# Designing a minibinder against a DUF192 domain-containing protein

The target is a DUF192 domain-containing protein from a Flavobacteriaceae bacterium.

Target sequence: MMPLKNKILSFIVGLTALTSISCKQSGKTQLKPTKINRAFIHEGNLQLNSKGEQKSHEFFIEIADDDYQRATGLMDRQSMKDNQGMLFIFPTERPLNFYMKNTYIGLDLIFANDKAEIIHIHKYAKPLDLSSISSVFPAMYVFEVNAGLTDQLNIEIGDDFSFNYLDEK

Starting binder sequence: DEEEEALKKLLQGKIKDFKASAEILKRKGDEKYVPFIKEMEELIKKADENVGKNLEAAAEYIISLYALFYAYFFYLFGEFYPA

All structures and outcomes described here are model predictions, and none comes from an experiment.

## The binder's C-terminal end

The first mutant carries F77A, in helix 3 of the binder, and is expected to make no real difference. The model cannot place the binder reliably with either phenylalanine or alanine here, so the comparison says little about the position. The starting design remains the template, the best design so far, on which the next mutant is built.

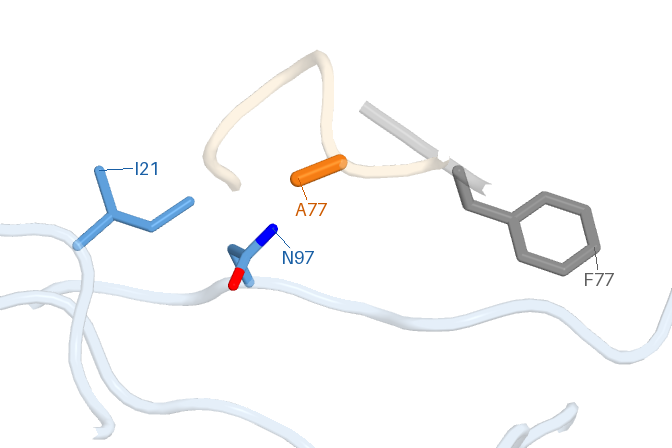
F77A near target I21 and N97, with the old binder laid onto the new pose, the old side chain in gray, the new one in orange and target residues in blue. Dashes in these pictures mark polar contacts in a single prediction; the discussion ignores those that don't recur across predictions.

A83F, at the very end of the binder's terminal loop, is expected to help greatly. With alanine there is no settled binding mode. With phenylalanine there is one: the ring packs against target F90 and F98, and the residue's backbone hydrogen-bonds to that of target N97. A large aromatic side chain can bury much more nonpolar surface than a methyl group, and it probably anchors the tail among these target rings. This mutant becomes the template.

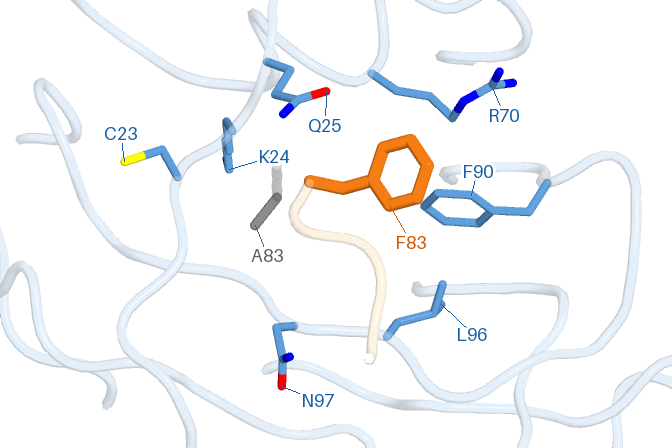
A83F with target residues including R70, F90, L96 and N97, the old binder laid onto the new pose.

## Along helices 1 and 3

Combining D17I, Y70R and E79Y is expected to hurt badly. In the template, D17 of helix 1 lies against target I157, Y70 of helix 3 has no lasting contact, and loop residue E79 grazes target R94. The mutant has no dependable pose at all. Removing two negative charges and adding a positive one is a considerable change in chemistry, but the damage cannot be assigned to any one substitution.

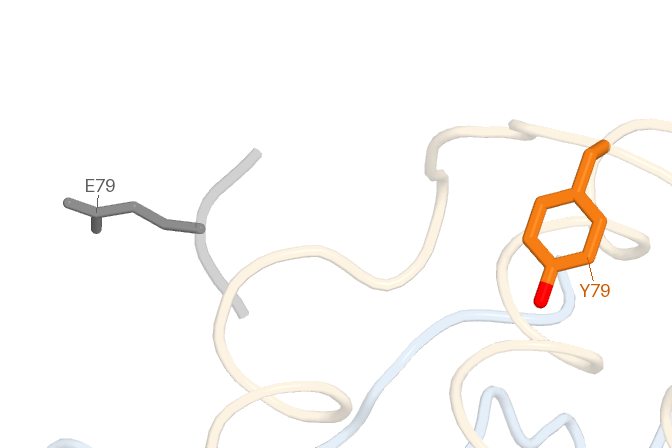
E79Y, with the mutant laid onto the template's pose and no target residue close enough to be drawn.

S21A, in helix 1, is also expected to hurt severely. The template's serine hydrogen-bonds to the backbone of target I119 and rests against target F137, whereas the alanine mutant can no longer be docked with confidence. Alanine suits helices well and lacks only the hydroxyl, so that hydrogen bond is the likely explanation. A small polar group can matter a great deal when it satisfies a backbone group shielded from water.

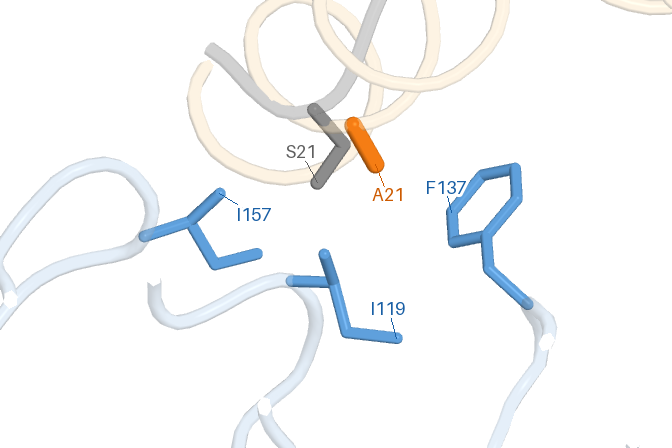
S21A with target I119, F137 and I157.

With L10E, in the same helix, the prediction is essentially unchanged. The leucine only brushes target L9, and the glutamate has no persistent partner. Elsewhere, binder Y33 gains packing on target P138, while binder F77 loses it and binder E56 leaves target I8. Position 10 appears peripheral enough to accept a charge. The template stays as it is.

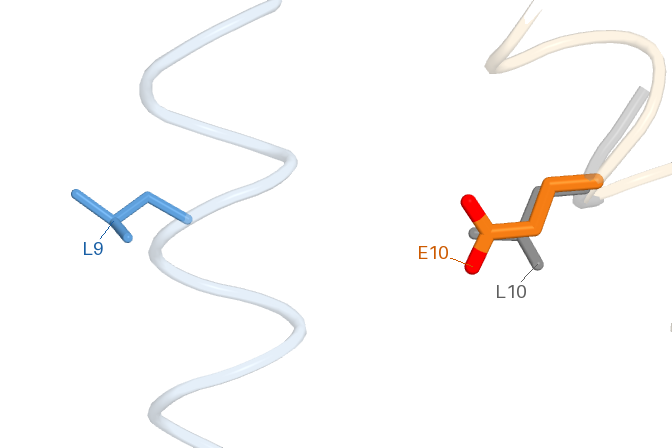
L10E with target L9.

A large benefit is expected from F69A and Y70F together, both in helix 3. Binder F69 packs on target V136 and F137, while the smaller A69 just reaches V136. Next to it, Y70 has no stable contact, but F70 settles against target T19 and S22. Removing bulk at 69 may let the helix sit more comfortably, and removing the hydroxyl at 70 may make that ring easier to bury. Neither substitution is tested alone, so the credit belongs to the pair, and both enter the template.

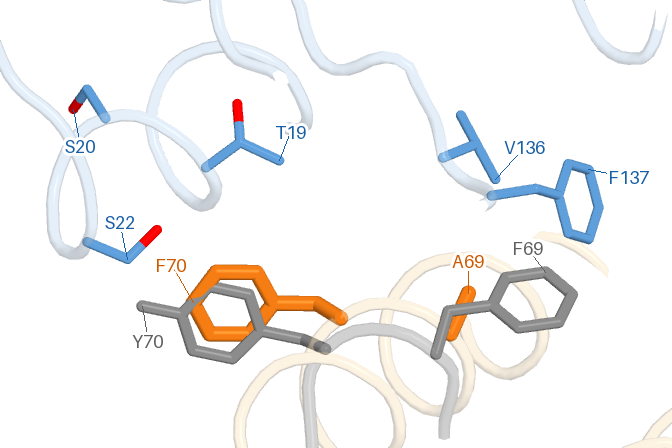
F69A and Y70F with target T19, S20, S22, V136 and F137.

## Helix 3 and the target loops around P95 and P138

The helix 3 substitutions E56R and F73Y are expected to hurt considerably. Binder E56 rests on target L4, a contact that arginine does not keep. Binder F73 packs on target P95, F137 and P138, and tyrosine retains these and adds V136. However, the pose shifts: binder F18 meets target V136, and binder F77 loses target P138. The new hydroxyl may fit poorly in this nonpolar site, or the charge reversal at 56 may be costly. Touching more residues does not by itself improve a design, and the template is retained.

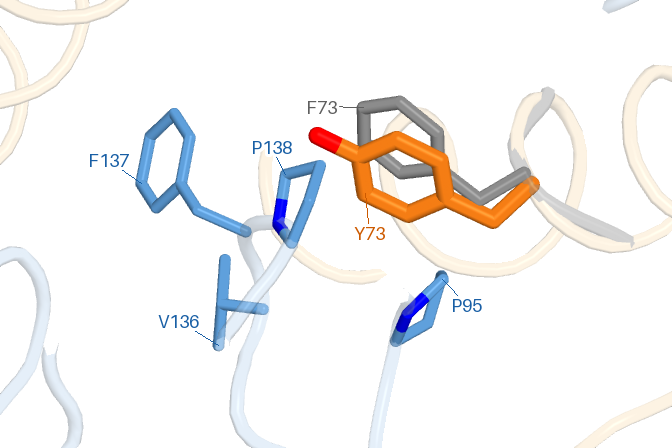
F73Y with target P95, V136, F137 and P138, the old binder laid onto the new pose.

For F74M with F77S, farther along the helix, the expectation is a heavy loss. The template's F77 lies against target R94, P95 and P138, but serine hardly reaches P95. Methionine at 74 picks up packing on target P95, where F74 has no steady partner. Aromatic faces stack well on proline rings, and the flexible methionine apparently cannot make up for losing such a face nearby.

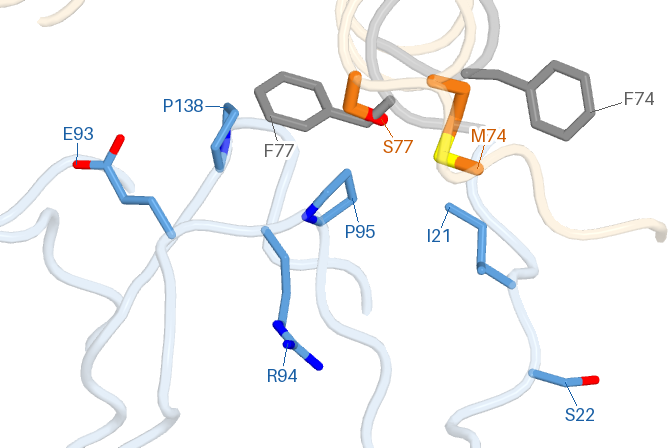
F74M and F77S with target residues including E93, R94, P95 and P138.

Pairing K28I in helix 1 with F77E is expected to do major harm. Binder K28 forms salt bridges with target E93 and D114, while isoleucine has no charge to offer and makes no lasting contact. E77 keeps only target P95 from the phenylalanine's partners. Binder F74 also comes to rest on P95, and binder Y81 loses target L96. The mutant removes a positive charge from an acidic patch and puts a negative one against nonpolar surface. Both probably contribute, in unknown shares.

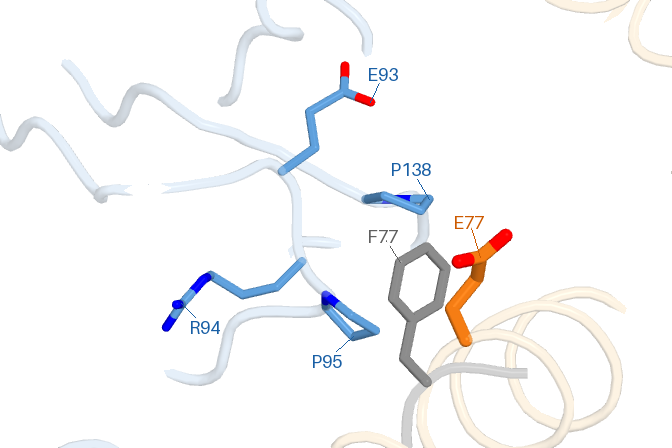
F77E with target E93, R94, P95 and P138.

On its own, F77S is expected to hurt. Packing on target R94, P95 and P138 again shrinks to a light touch on P95. Binder F74 gains target P95 and V136, and binder Y81 loses target L96. This mutant isolates the value of the ring at 77, and its smaller penalty suggests that F74M adds to the damage in the earlier pair. F77A was neutral on the starting design, probably because there was no settled interface to disrupt.

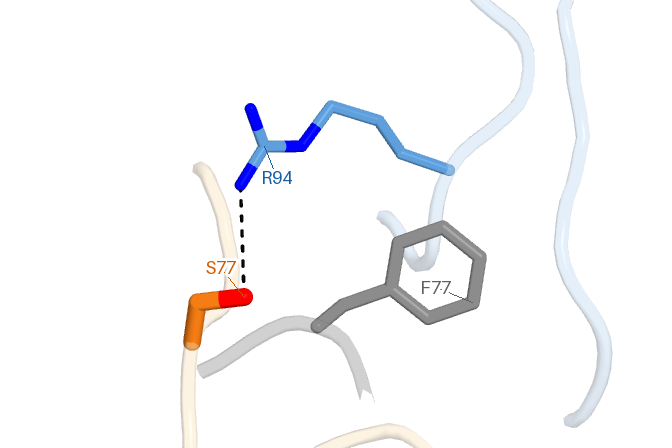
F77S with target R94, the old binder laid onto the new pose.

Y33R in helix 2, together with F77R, is likewise expected to hurt. Binder Y33 skims target P138, and R33 does little more, skimming target E93 and P138. Arginine at 77 holds none of the phenylalanine's contacts. The binder shifts, with F74 gaining target P95 and Y81 losing target R94 and L96. Although Y33R may share the blame, the result suggests that a long charged side chain cannot stand in for the ring at 77.

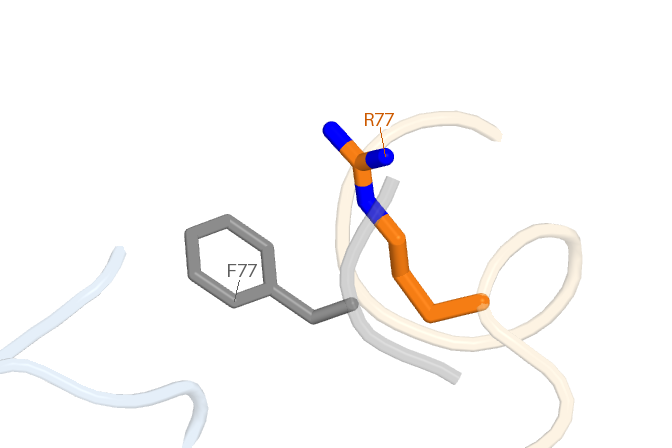
F77R, with the old binder laid onto the new pose and no target residue close enough to be drawn.

## Helix 1, helix 3 and the terminal loop

The triple mutant E56L, F73L and Y81F is expected to hurt. L56 gives up the glutamate's contact with target L4, while L73 reaches the same target residues as F73, namely P95, F137 and P138. In the loop, Y81 packs on target F90, R94 and L96, but F81 holds none of them. The loss could come from the loop, or from leucine filling the site at 73 less fully than a ring does. This mutant cannot separate those possibilities.

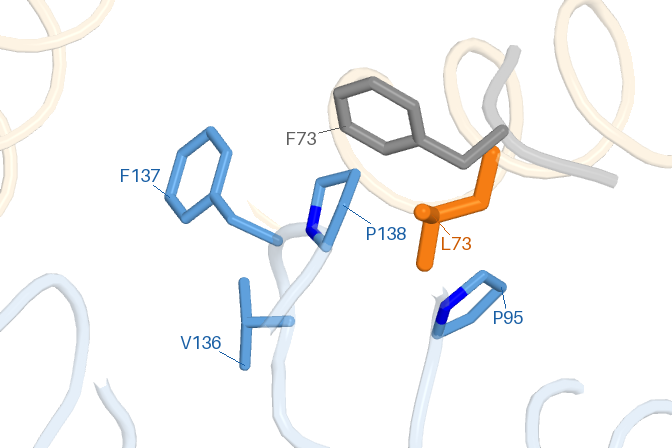
F73L with target P95, V136, F137 and P138.

E56N alone is expected neither to help nor to hurt, so the template is kept. Asparagine also lets go of target L4, which suggests that this contact is dispensable. Suspicion in the earlier mutants at position 56 therefore leans toward the accompanying substitutions, although arginine or leucine could carry costs that asparagine does not.

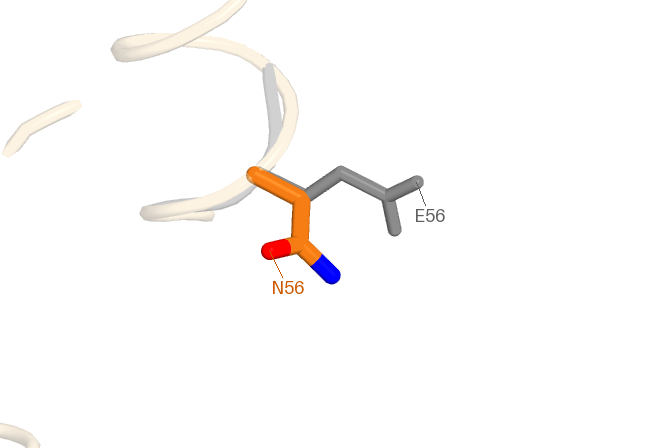
E56N, with the old binder laid onto the new pose and no target residue close enough to be drawn.

L7F, F80S and Y81R together are expected to help. In helix 1, L7 has no consistent contact, whereas F7 packs on L4, I8 and F11 of a hydrophobic target helix. In the loop, the unengaged F80 gives way to a serine that hydrogen-bonds to target N97 and to the backbone of target P95. R81 trades the tyrosine's packing on target F90, R94 and L96 for glancing contacts with target S26, D67 and N97. The new packing and hydrogen bonds plausibly outweigh that loss, though no single substitution can be credited. All three pass into the template.

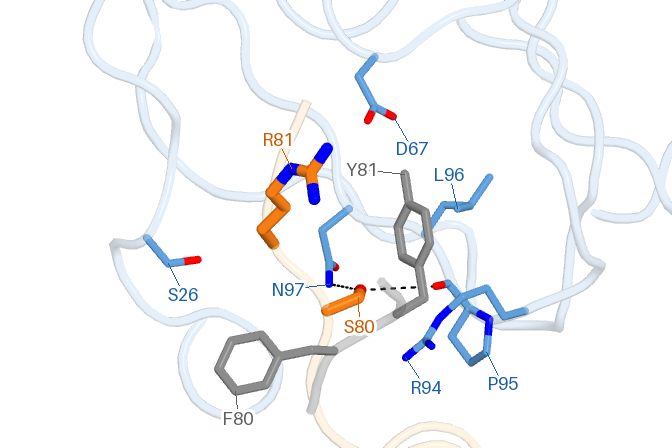
F80S and Y81R with target S26, D67, R94, P95, L96 and N97, the old binder laid onto the new pose.

Making S80Y on this template is expected to hurt. The serine's hydrogen bonds to target P95 and N97 disappear, and tyrosine finds no stable partner. Binder F73 also loses target P95, and binder F83 loses target R70 and F90. Tyrosine has a hydroxyl too, but holds it far from the backbone on a bulky ring. The short serine probably keeps the loop close to the target and so helps to position the nearby aromatic residues.

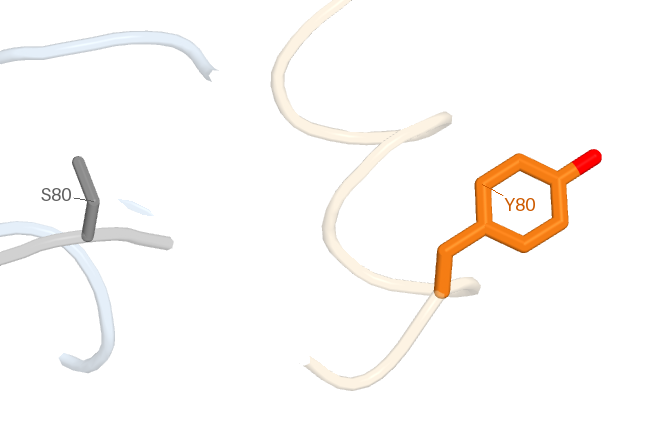
S80Y, with the old binder laid onto the new pose and no target residue close enough to be drawn.

## The interface as a whole

The best design carries L7F, F69A, Y70F, F80S, Y81R and A83F. It is predicted to be far better than the start, and its interface is modelled with confidence.

Final binder sequence: DEEEEAFKKLLQGKIKDFKASAEILKRKGDEKYVPFIKEMEELIKKADENVGKNLEAAAEYIISLYALAFAYFFYLFGESRPF

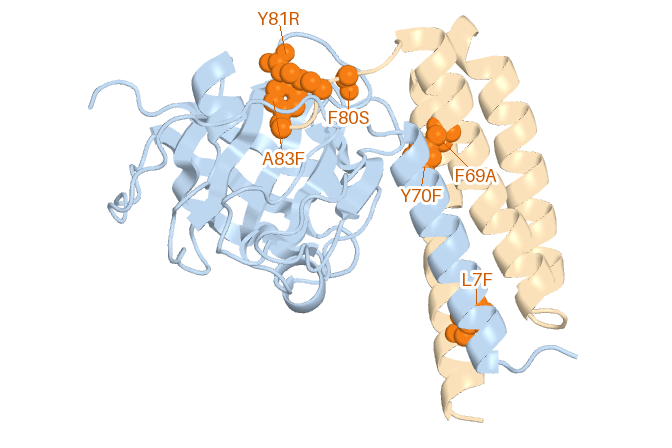
The final complex, with the target in pale blue, the binder in pale orange and the side chains that differ from the start as orange spheres.

The predictions favor aromatic side chains on the target's nonpolar patches. Binder F83 anchors against target R70, F90 and F98, with backbone hydrogen bonds to target N97 and Y99. Binder F77 and F73 cover target P95 and P138, while binder F18, L25, F36, M40 and F73 surround target F137. Binder F7, L11, A59, I62 and I63 gather around target F11. Of these, only positions 77 and 83 are tested singly. Alanine at binder position 69 and phenylalanine at 70 are favored as a pair.

The favored polar contacts come from small, well-placed side chains: binder S21 to the backbone of target I119, and binder S80 to target N97 and the P95 backbone. Positive side chains complement the acidic surface, with binder K16 meeting target E156, binder R27 meeting target E117, and binder K28 meeting target E93 and D114. Binder positions 10 and 56 tolerate the polar replacements tried singly.

The predictions argue against removing the hydroxyl at 21, putting a bulky ring at 80, shrinking 83 to alanine, or placing a small polar or charged residue at 77. Less certainly, since these changes come only in combinations, they also discourage replacing K28 or F73.